# Fitting a nanobody to a cadherin domain of Protocadherin-10

The target is a cadherin domain of human Protocadherin-10: QLHYTVQEEQEHGTFVGNIAEDLGLDITKLSARGFQTVPNSRTPYLDLNLETGVLYVNEKIDREQICKQSPSCVLHLEVFLENPLELFQVEIEVLDINDNPPSF

The starting binder is a nanobody: EVQLVESGGGLVQPGGSLTLSCAASGFTDNIIMHAWYRQAPGKKRELVAGVLGGNITKYMDSVKGRFTISRDNAKNSVYLQMNSLRAEDTAVYYCAAITEGPGTIGYLYWGQGTLVTVSS

Structure prediction before any mutation:
């Protein structure tokens, strides 16, 4: 299971993490392993570059709209692989714009 | 209350067949993936088969051609047809479901498991 953080209200393209690197995957073989997220019916706030393994901001995240007044705002993403068949869970904590991101 | 309830496990001889069933109830969000996992004693839980939107199916290599995952949306159920069973298929089999959620992907839910034993 992987954990990342992202500050809300970040612009399109903001780096969140490199899932392929953190899973120890050979990026030249991502396509052969069917590296992808489980499809969702909505446009995602976070998106995965299937060629590089980079998770990035796709649309600005409004923490209040998604998580209301909850003190914890966590998004979930599942990454699918074949050969062998695997499913990895990724959690992304969305930080309030007034919070400092934690050092990683 | 969200529930996934497995049934159909049991004792079977090598070369035999079993059908596992998983009934889903209490879900208010769309289920975007159904999966079967298994866990043998002393081993990690492993993904056996999955069915995604558009009825796309995926299988681990050792079960391809022997196992078939399918779903019946009218009965809110998913099945694993297991043919040509081998001793190595002995495990507790778990039904899993992934729902839609905010952002990208929602939550993963588990059933309690059903034991499959393949032995002479």
């Amino acid at each position: 299971q992987l954990h990342y953080t992202v500050q809300e209200e970040q612009e399109h393209g903001t780096f969140v993490g490199n899932i392929a690197e953190d899973l120890g995957l050979d990026i030249t073989k991502l396509s052969a392993r069917g590296f992808q997220t489980v499809p969702n019916s909505r446009t995602p706030y976070l998106d995965l570059n299937l060629e590089t393994g980079v998770l990035y901001v796709n649309e600005k995240i409004d923490r209040e709209q998604i998580c209301k007044q909850s003190p914890s705002c966590v998004l979930h993403l599942e990454v699918f692989l074949e050969n062998p068949l695997e499913l990895f869970q990724v959690e992304i904590e969305v930080l309030d714009i007034n919070d400092n991101p934690p050092s990683f | 209350e969200v529930q996934l309830v497995e049934s159909g496990g049991g004792l079977v001889q090598p070369g035999g067949s079993l059908t596992l069933s998983c009934a889903a109830s209490g879900f208010t969000d769309n289920i975007i993936m159904h999966a079967w996992y298994r866990q043998a004693p002393g081993k990690k839980r492993e993904l056996v088969a999955g069915v995604l939107g558009g009825n796309i199916t995926k299988y681990m290599d050792s079960v391809k051609g022997r196992f078939t995952i399918s779903r019946d949306n009218a009965k809110n159920s998913v099945y694993l047809q297991m043919n040509s069973l081998r001793a190595e298929d002995t495990a507790v089999y778990y039904c899993a479901a992934i729902t839609e959620g905010p952002g990208t992907i929602g939550y993963l839910y588990w059933g309690q498991g059903t034991l499959v034993t393949v032995s002479s």

Residues are numbered sequentially along each chain, not by an antibody scheme. The site combines a target loop, Val38 to Tyr45, with a neighbouring surface of strands and their connecting turn, Val74 to Gln89. It mixes nonpolar side chains (Val38, Phe80, Leu85) with polar and acidic ones (His76, Glu78, Glu82). The nanobody meets it with its three binding loops, CDR1 to CDR3, and with framework residue Leu47.

All structures described here, and all gains and losses, are computational estimates rather than measurements. Each candidate is made from and compared with the current lead, the best design up to that point.

## 1. Ile98 to Leu, Thr104 to Tyr and Gly106 to Asn

All three edits fall in CDR3. Ile98 rests against target Glu78, Thr104 touches Pro44 and hydrogen-bonds through its backbone to Asn40, and Gly106 only grazes His76 and Glu78. The candidate ranks far better and becomes the current lead, with all three edits carried forward.

Leu98 reaches target Val38 as well as Glu78. Tyr104 lies against Thr43, Pro44, Tyr45 and Leu75, and its backbone pairs with that of His76. Asn106 hydrogen-bonds to Glu78 and, through its backbone, to His76. Elsewhere, binder Glu100 loses its bonds to target Ser41. Fuller packing and bonding along the strand probably outweigh that loss, though no single edit can be credited.

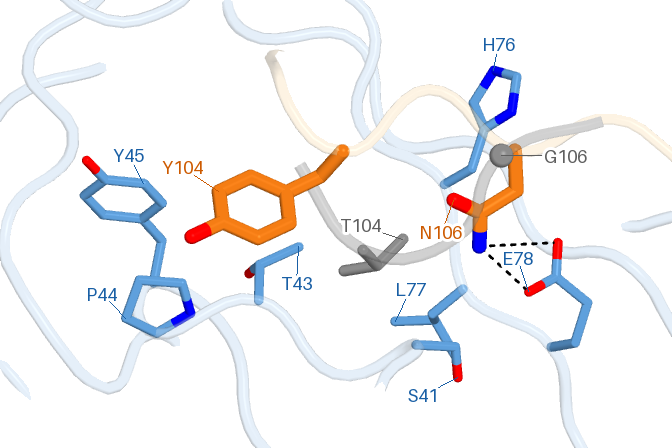
Thr104 to Tyr and Gly106 to Asn near target Pro44, Tyr45, His76 and Glu78, with the old binder overlaid on the new pose (old side chains gray, new ones orange, target residues blue). Here and below, any dashes link polar atoms that lie close in one sampled model; the text follows the consensus of the predictions, so the two can differ.

## 2. Gly53 to Tyr, Tyr59 to Val and Tyr104 to Leu

In CDR2, Gly53 skims target Pro39 and Tyr59 skims Leu85, while Tyr104 in CDR3 lies against Thr43 to Tyr45 and Leu75. This combination ranks far worse, and no reliable binding pose emerges. Losing the ring at 104 may contribute, but either CDR2 edit could also be responsible.

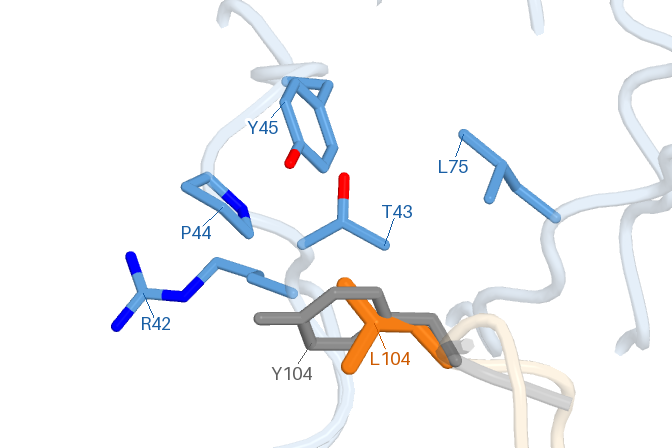
Tyr104 to Leu, overlaid on the earlier pose, beside target Thr43, Pro44, Tyr45 and Leu75.

## 3. Met33 to Trp

Met33, in CDR1, touches target Leu87. With tryptophan there, the modelled interaction gets weaker. Trp33 keeps Leu87 and adds Phe80, but binder Leu47 loses its own contact with Phe80. The bulky ring may be taking surface from a neighbour instead of extending the interface.

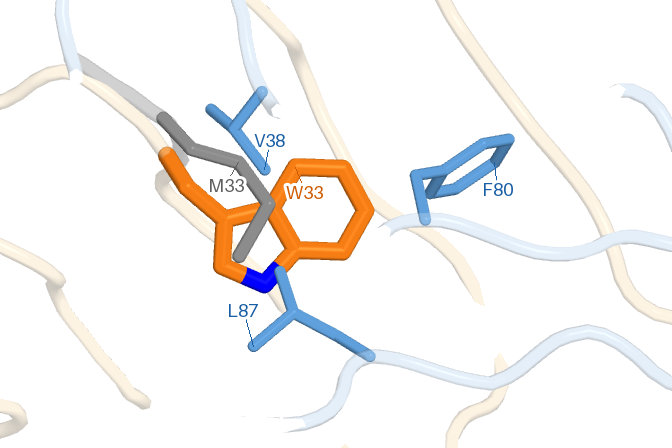
Met33 to Trp with target Val38, Phe80 and Leu87.

## 4. Tyr59 to Val

Tyr59, which has only marginal contact with target Leu85, now changes alone. The edit is predicted to impair binding severely. Val59 is just as peripheral, and binder Met60 gains contact with Leu85, but Leu47 leaves target Phe80 and Asn106 loses its backbone bond to His76. Direct contacts at 59 do not explain the result; the tyrosine may support the nanobody's own shape.

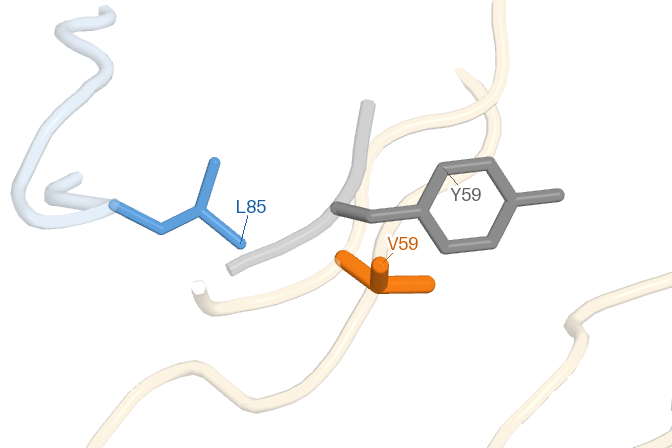
Tyr59 to Val beside target Leu85.

## 5. Leu52 to Phe, Leu98 to Val and Tyr104 to Phe

Leu52 in CDR2 covers target Pro39 and Phe80, Leu98 spans Val38 and Glu78, and Tyr104 contacts both loop and strand. The candidate is predicted to bind much more weakly.

Phe52 keeps the same partners, but Val98 loses Val38 and hardly reaches Glu78. Phe104 retains the loop while losing Leu75, and the backbone bonds from 104 and 106 to target His76 disappear. Together, these conservative edits seem to loosen CDR3 from the strand.

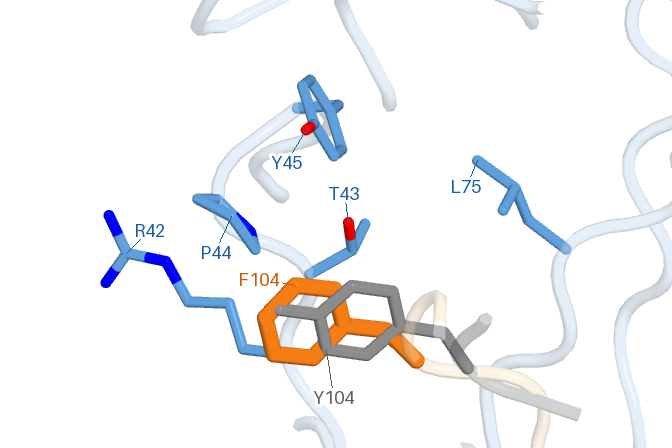
Tyr104 to Phe with target Thr43, Pro44, Tyr45 and Leu75.

## 6. Tyr104 to Asn

A small amide replaces the aromatic residue that lies against target Thr43, Pro44, Tyr45 and Leu75. The result ranks worse. Asn104 keeps Leu75 and the backbone pairing with His76, and finds hydrogen bonds to Arg42 and the backbone of Ile66, but gives up Thr43 to Tyr45. The new polar contacts apparently cannot replace the broad surface of a ring.

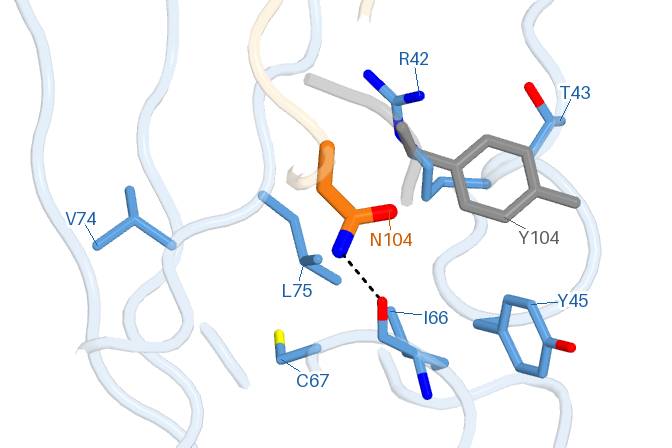
Tyr104 to Asn among target Arg42, Tyr45, Ile66 and Leu75.

## 7. Leu98 to Met, Glu100 to Gln and Tyr104 to Gln

Within CDR3, Leu98 touches target Val38 and Glu78, Glu100 brushes Asn40 to Arg42, and Tyr104 covers Thr43 to Tyr45 and Leu75. Changing all three gives a far worse ranking and an uncertain pose. Removing the tyrosine is costly in candidate 6 and probably contributes here, but its share is unknown.

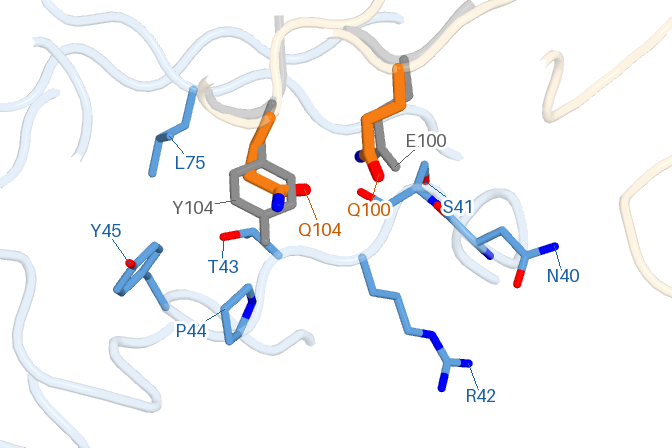
Tyr104 to Gln and Glu100 to Gln beside target Asn40 to Tyr45 and Leu75.

## 8. Ile32 to Arg, Met33 to Ile and Leu98 to Tyr

Ile32 in CDR1 contacts target Val38, Asn40 and Ser41, Met33 contacts Leu87, and Leu98 sits on Val38 and Glu78. The edits are predicted to impair binding.

Arg32 forms a salt bridge with Glu78 and bonds to the Val38 backbone, Ile33 adds Val38 and Glu78, and Tyr98 trades Val38 for Leu87 and Gln89. However, binder Leu47 loses Phe80, Leu52 loses Pro39, and Tyr104 loses its backbone pairing with His76. The local gains seem to come at the expense of the wider fit.

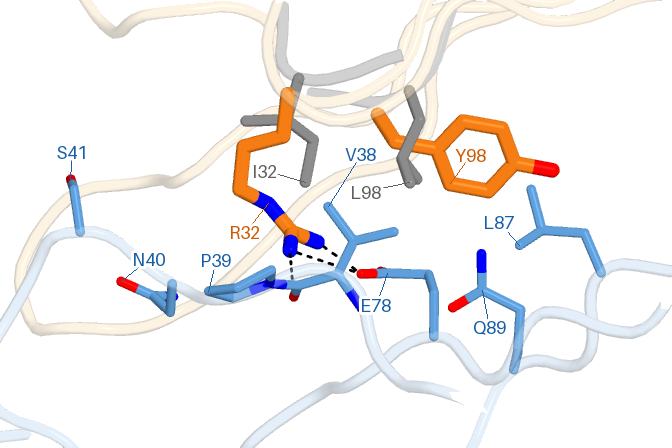
Ile32 to Arg and Leu98 to Tyr with target Val38, Asn40, Glu78, Leu87 and Gln89.

## 9. Asn106 to Leu

Asn106 hydrogen-bonds to target Glu78 and, through its backbone, to His76. With leucine, the candidate ranks far worse and cannot be placed reliably on the target. Leucine is similar in size but its side chain forms no hydrogen bonds, which suggests that Glu78 needs a polar partner here.

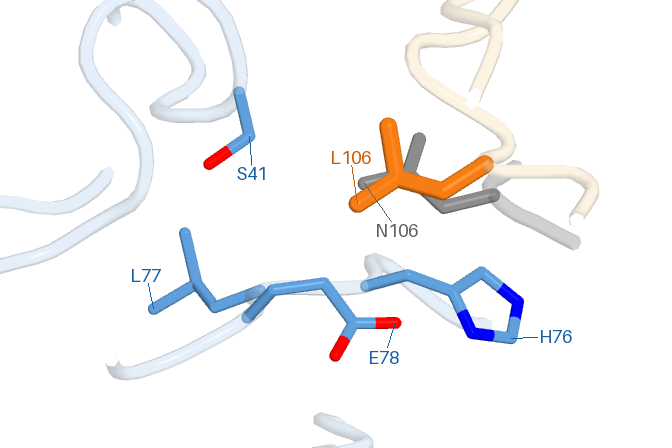
Asn106 to Leu beside target His76, Leu77 and Glu78.

## 10. Ile32 to Asn, Tyr59 to Phe and Glu100 to Leu

Ile32 leans on target Val38, Asn40 and Ser41, whereas Tyr59 and Glu100 lie at the fringes, near Leu85 and Asn40 to Arg42 respectively. The modelled interaction gets much weaker, leaving no dependable pose. Reduced nonpolar contact at 32 is one possible cause, but the edits cannot be separated.

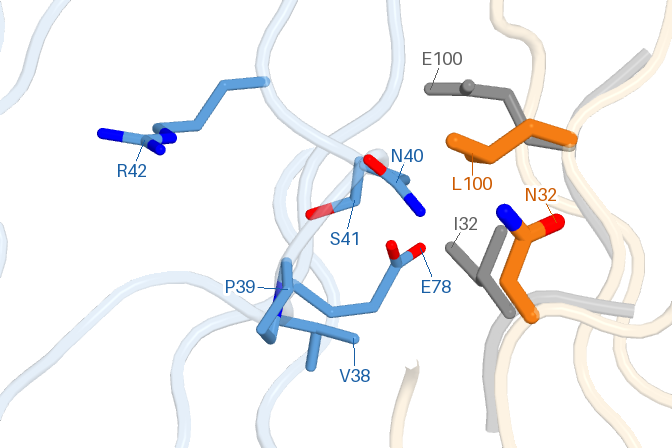
Glu100 to Leu and Ile32 to Asn, overlaid on the earlier pose, near target Val38 to Arg42 and Glu78.

## 11. Leu98 to Asn

Leu98 rests on target Val38 and Glu78. Its polar replacement ranks far worse, and the complex has no well-defined arrangement. Leucine probably suits a partly buried spot beside Val38, where an amide would have to shed water without adequate compensation.

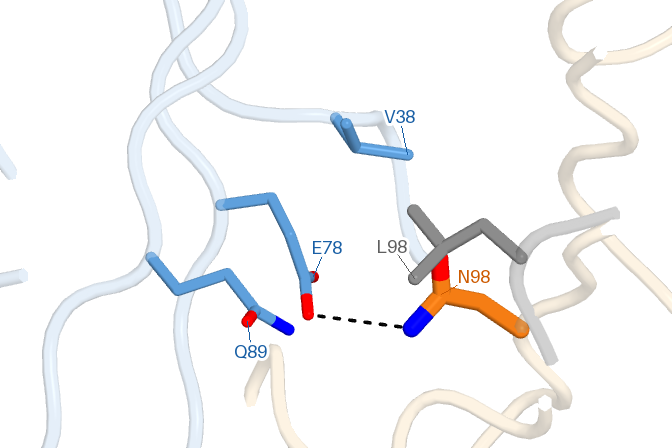
Leu98 to Asn with target Val38, Glu78 and Gln89.

## 12. Lys58 to Leu

Lys58, in CDR2, lies along target Phe80 and Leu85 and forms a salt bridge with Glu82. Predicted binding becomes much weaker with leucine, and no trustworthy pose is found. Lysine offers both a hydrocarbon stem and a charged tip; leucine offers only hydrocarbon, so loss of the charge pair is a likely cause.

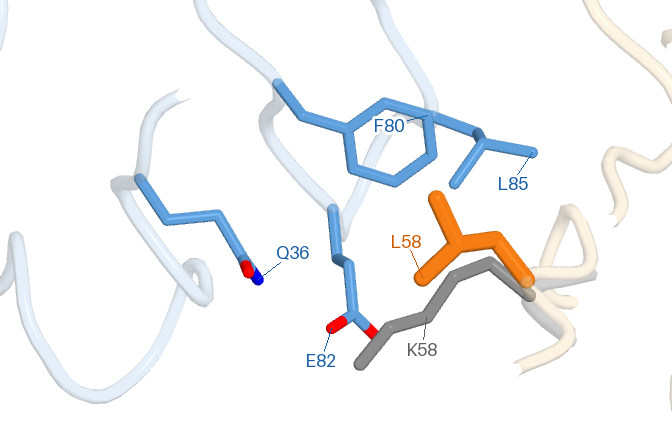
Lys58 to Leu, overlaid on the earlier pose, with target Phe80, Glu82 and Leu85.

## 13. Glu100 to Arg

This edit reverses the charge of a CDR3 residue that only brushes target Asn40, Ser41 and Arg42. The candidate is predicted to bind more tightly and becomes the current lead, so Arg100 is carried forward.

Arg100 hydrogen-bonds to the backbone of Ser41 and Arg42. Its long side chain ends in hydrogen-bond donors, which plausibly suit the loop's carbonyl oxygens. A positive residue can thus fit beside a target arginine when the backbone is its partner.

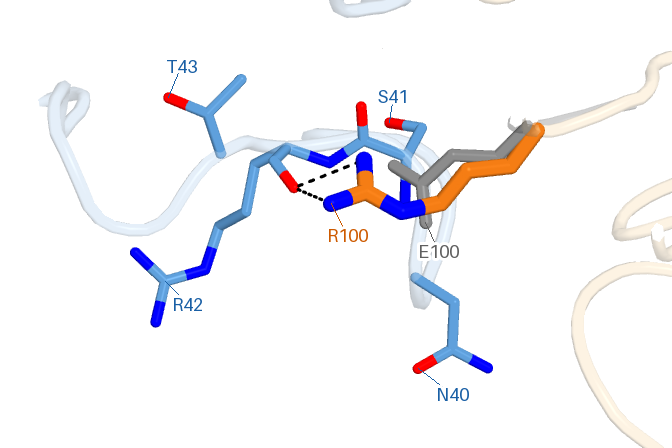
Glu100 to Arg beside target Asn40, Ser41, Arg42 and Thr43.

## 14. Leu98 to Gly

Glycine removes the side chain that touches target Val38 and Glu78. The candidate ranks far worse than the current lead, with its position on the target unresolved. As with asparagine, lost nonpolar packing is a likely reason, and glycine may also make CDR3 more flexible.

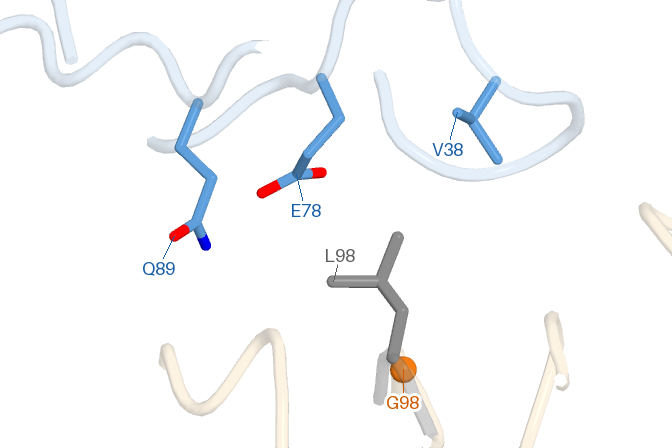
Leu98 to Gly, overlaid on the earlier pose, with target Val38, Glu78 and Gln89.

## 15. Asn106 to Leu

Leucine again replaces the asparagine bonded to target His76 and Glu78, now with Arg100 present. The edit is predicted to impair binding greatly, and again no reliable pose appears. The bonds from Arg100 to the loop apparently cannot make up for losing this polar partner at the strand.

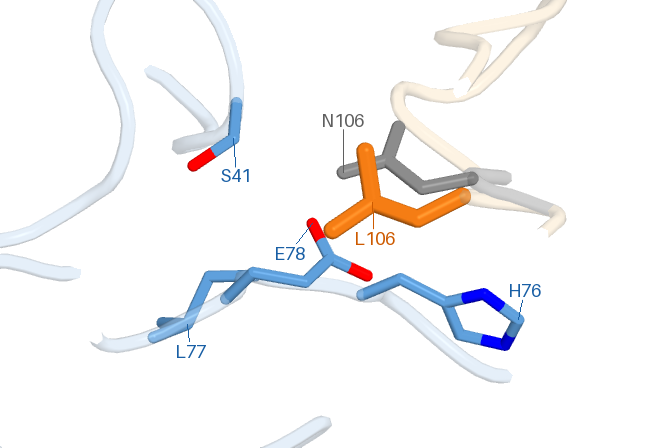
Asn106 to Leu, overlaid on the earlier pose, near target Ser41, His76 and Glu78.

## 16. Ile105 to Thr

Ile105, in CDR3, makes only glancing contact with target Val74 and His76. Threonine ranks far worse and yields no convincing pose. Such light contacts do not account for so large a loss. Isoleucine may help position its neighbours, Tyr104 and Asn106.

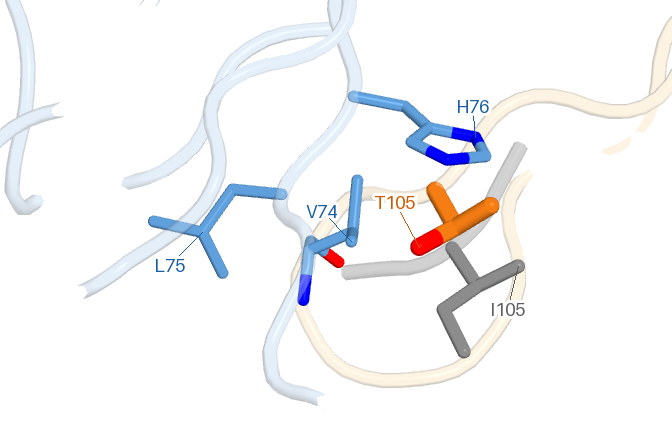
Ile105 to Thr, overlaid on the earlier pose, beside target Val74, Leu75 and His76.

## 17. Ile32 to Leu, Lys58 to Arg and Leu108 to Ile

Ile32 touches target Asn40 and Ser41, Lys58 engages Phe80, Glu82 and Leu85, and Leu108 in CDR3 skims Leu87 and Gln89. The modelled interaction gets much weaker.

Leu32 and Ile108 behave like their predecessors. Arg58 keeps the salt bridge but loses Leu85, and binder Tyr104 loses a contact with target Ile66 that it makes in the current lead. These modest differences do not fully explain the drop.

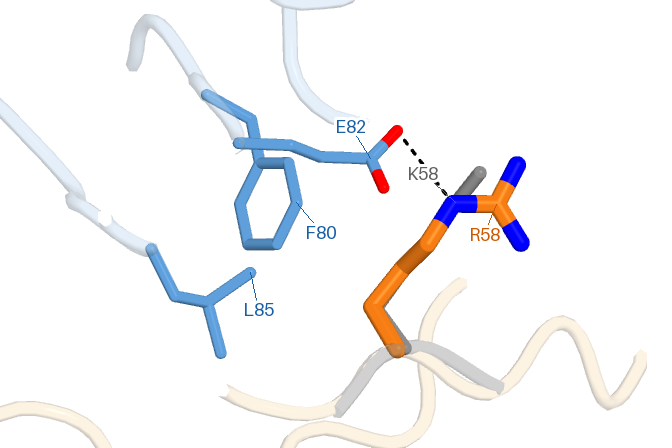
Lys58 to Arg with target Phe80, Glu82 and Leu85.

## 18. Thr28 to Ile, Leu52 to Phe and Lys58 to Arg

Thr28 in CDR1 has no lasting contact with the target, Leu52 covers Pro39 and Phe80, and Lys58 meets Phe80, Glu82 and Leu85. This candidate ranks worse.

Ile28 stays out of the interface and Phe52 keeps the same partners. Arg58 again holds Glu82 but loses Leu85, and Tyr104 again loses target Ile66. The repetition suggests that arginine fits less well than lysine, although that edit is never tested alone.

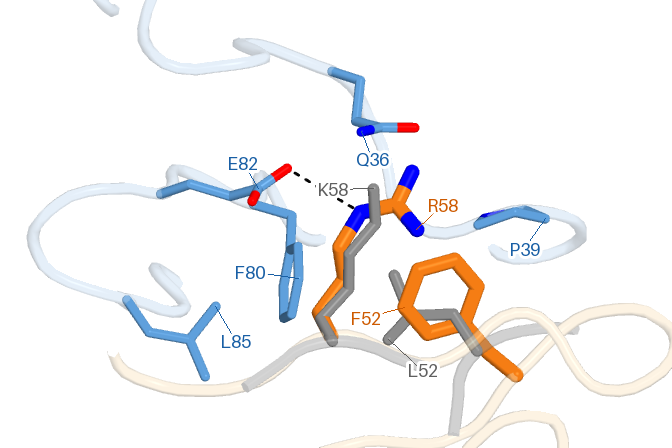
Lys58 to Arg and Leu52 to Phe with target Pro39, Phe80, Glu82 and Leu85.

## 19. Asn106 to Arg

A long, positive side chain replaces the asparagine bonded to target His76 and Glu78. The candidate is predicted to bind far more weakly, with no settled pose. Arginine could in principle pair with Glu78, but is probably too large here. Together with the leucine results, this suggests that both size and polarity matter.

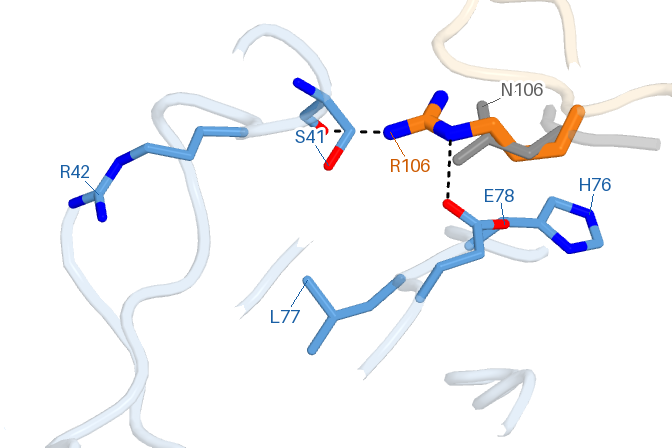
Asn106 to Arg near target Ser41, Arg42, His76 and Glu78.

## The final design and what the target wants

The best design is candidate 13: EVQLVESGGGLVQPGGSLTLSCAASGFTDNIIMHAWYRQAPGKKRELVAGVLGGNITKYMDSVKGRFTISRDNAKNSVYLQMNSLRAEDTAVYYCAALTRGPGYINYLYWGQGTLVTVSS

It carries Ile98 to Leu, Glu100 to Arg, Thr104 to Tyr and Gly106 to Asn, all in CDR3. It ranks far better than the starting nanobody, and its interface is predicted with confidence.

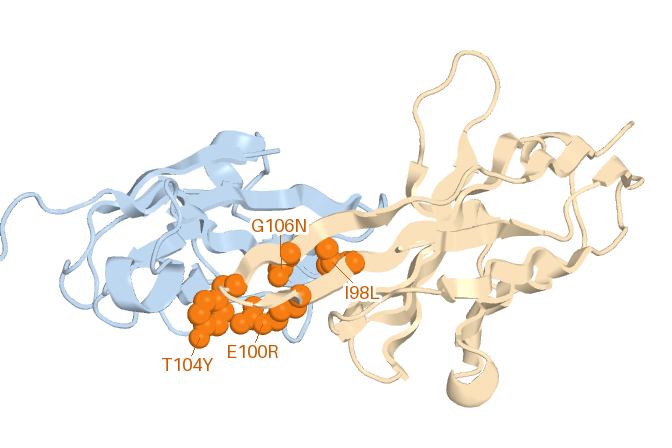
The final complex, with the target in pale blue, the binder in pale orange and the side chains that differ from the start as orange spheres.

The predictions favor a CDR3 that engages the target's loop and strand together. At binder position 98 they favor leucine against Val38 and Glu78, and at 100 an arginine that reaches the backbone of Ser41 and Arg42. At 104 they favor tyrosine, spread over Thr43 to Tyr45, Ile66 and Leu75, and at 106 a compact polar asparagine bonded to Glu78. The backbones of 104 and 106 both hold target His76.

Outside CDR3, the favored design keeps Lys58 paired with target Glu82, Leu47 and Leu52 around Phe80, Ile32 against Asn40 and Ser41, and Met33 against Val38 and Leu87. It also keeps Tyr59 and Ile105, whose importance is not evident from their light contacts.

The predictions argue against a polar or absent side chain at 98, loss of the ring at 104, leucine or arginine at 106, loss of charge at 58, and tryptophan's bulk at 33. They favor added contacts that leave the existing packing and backbone bonds intact.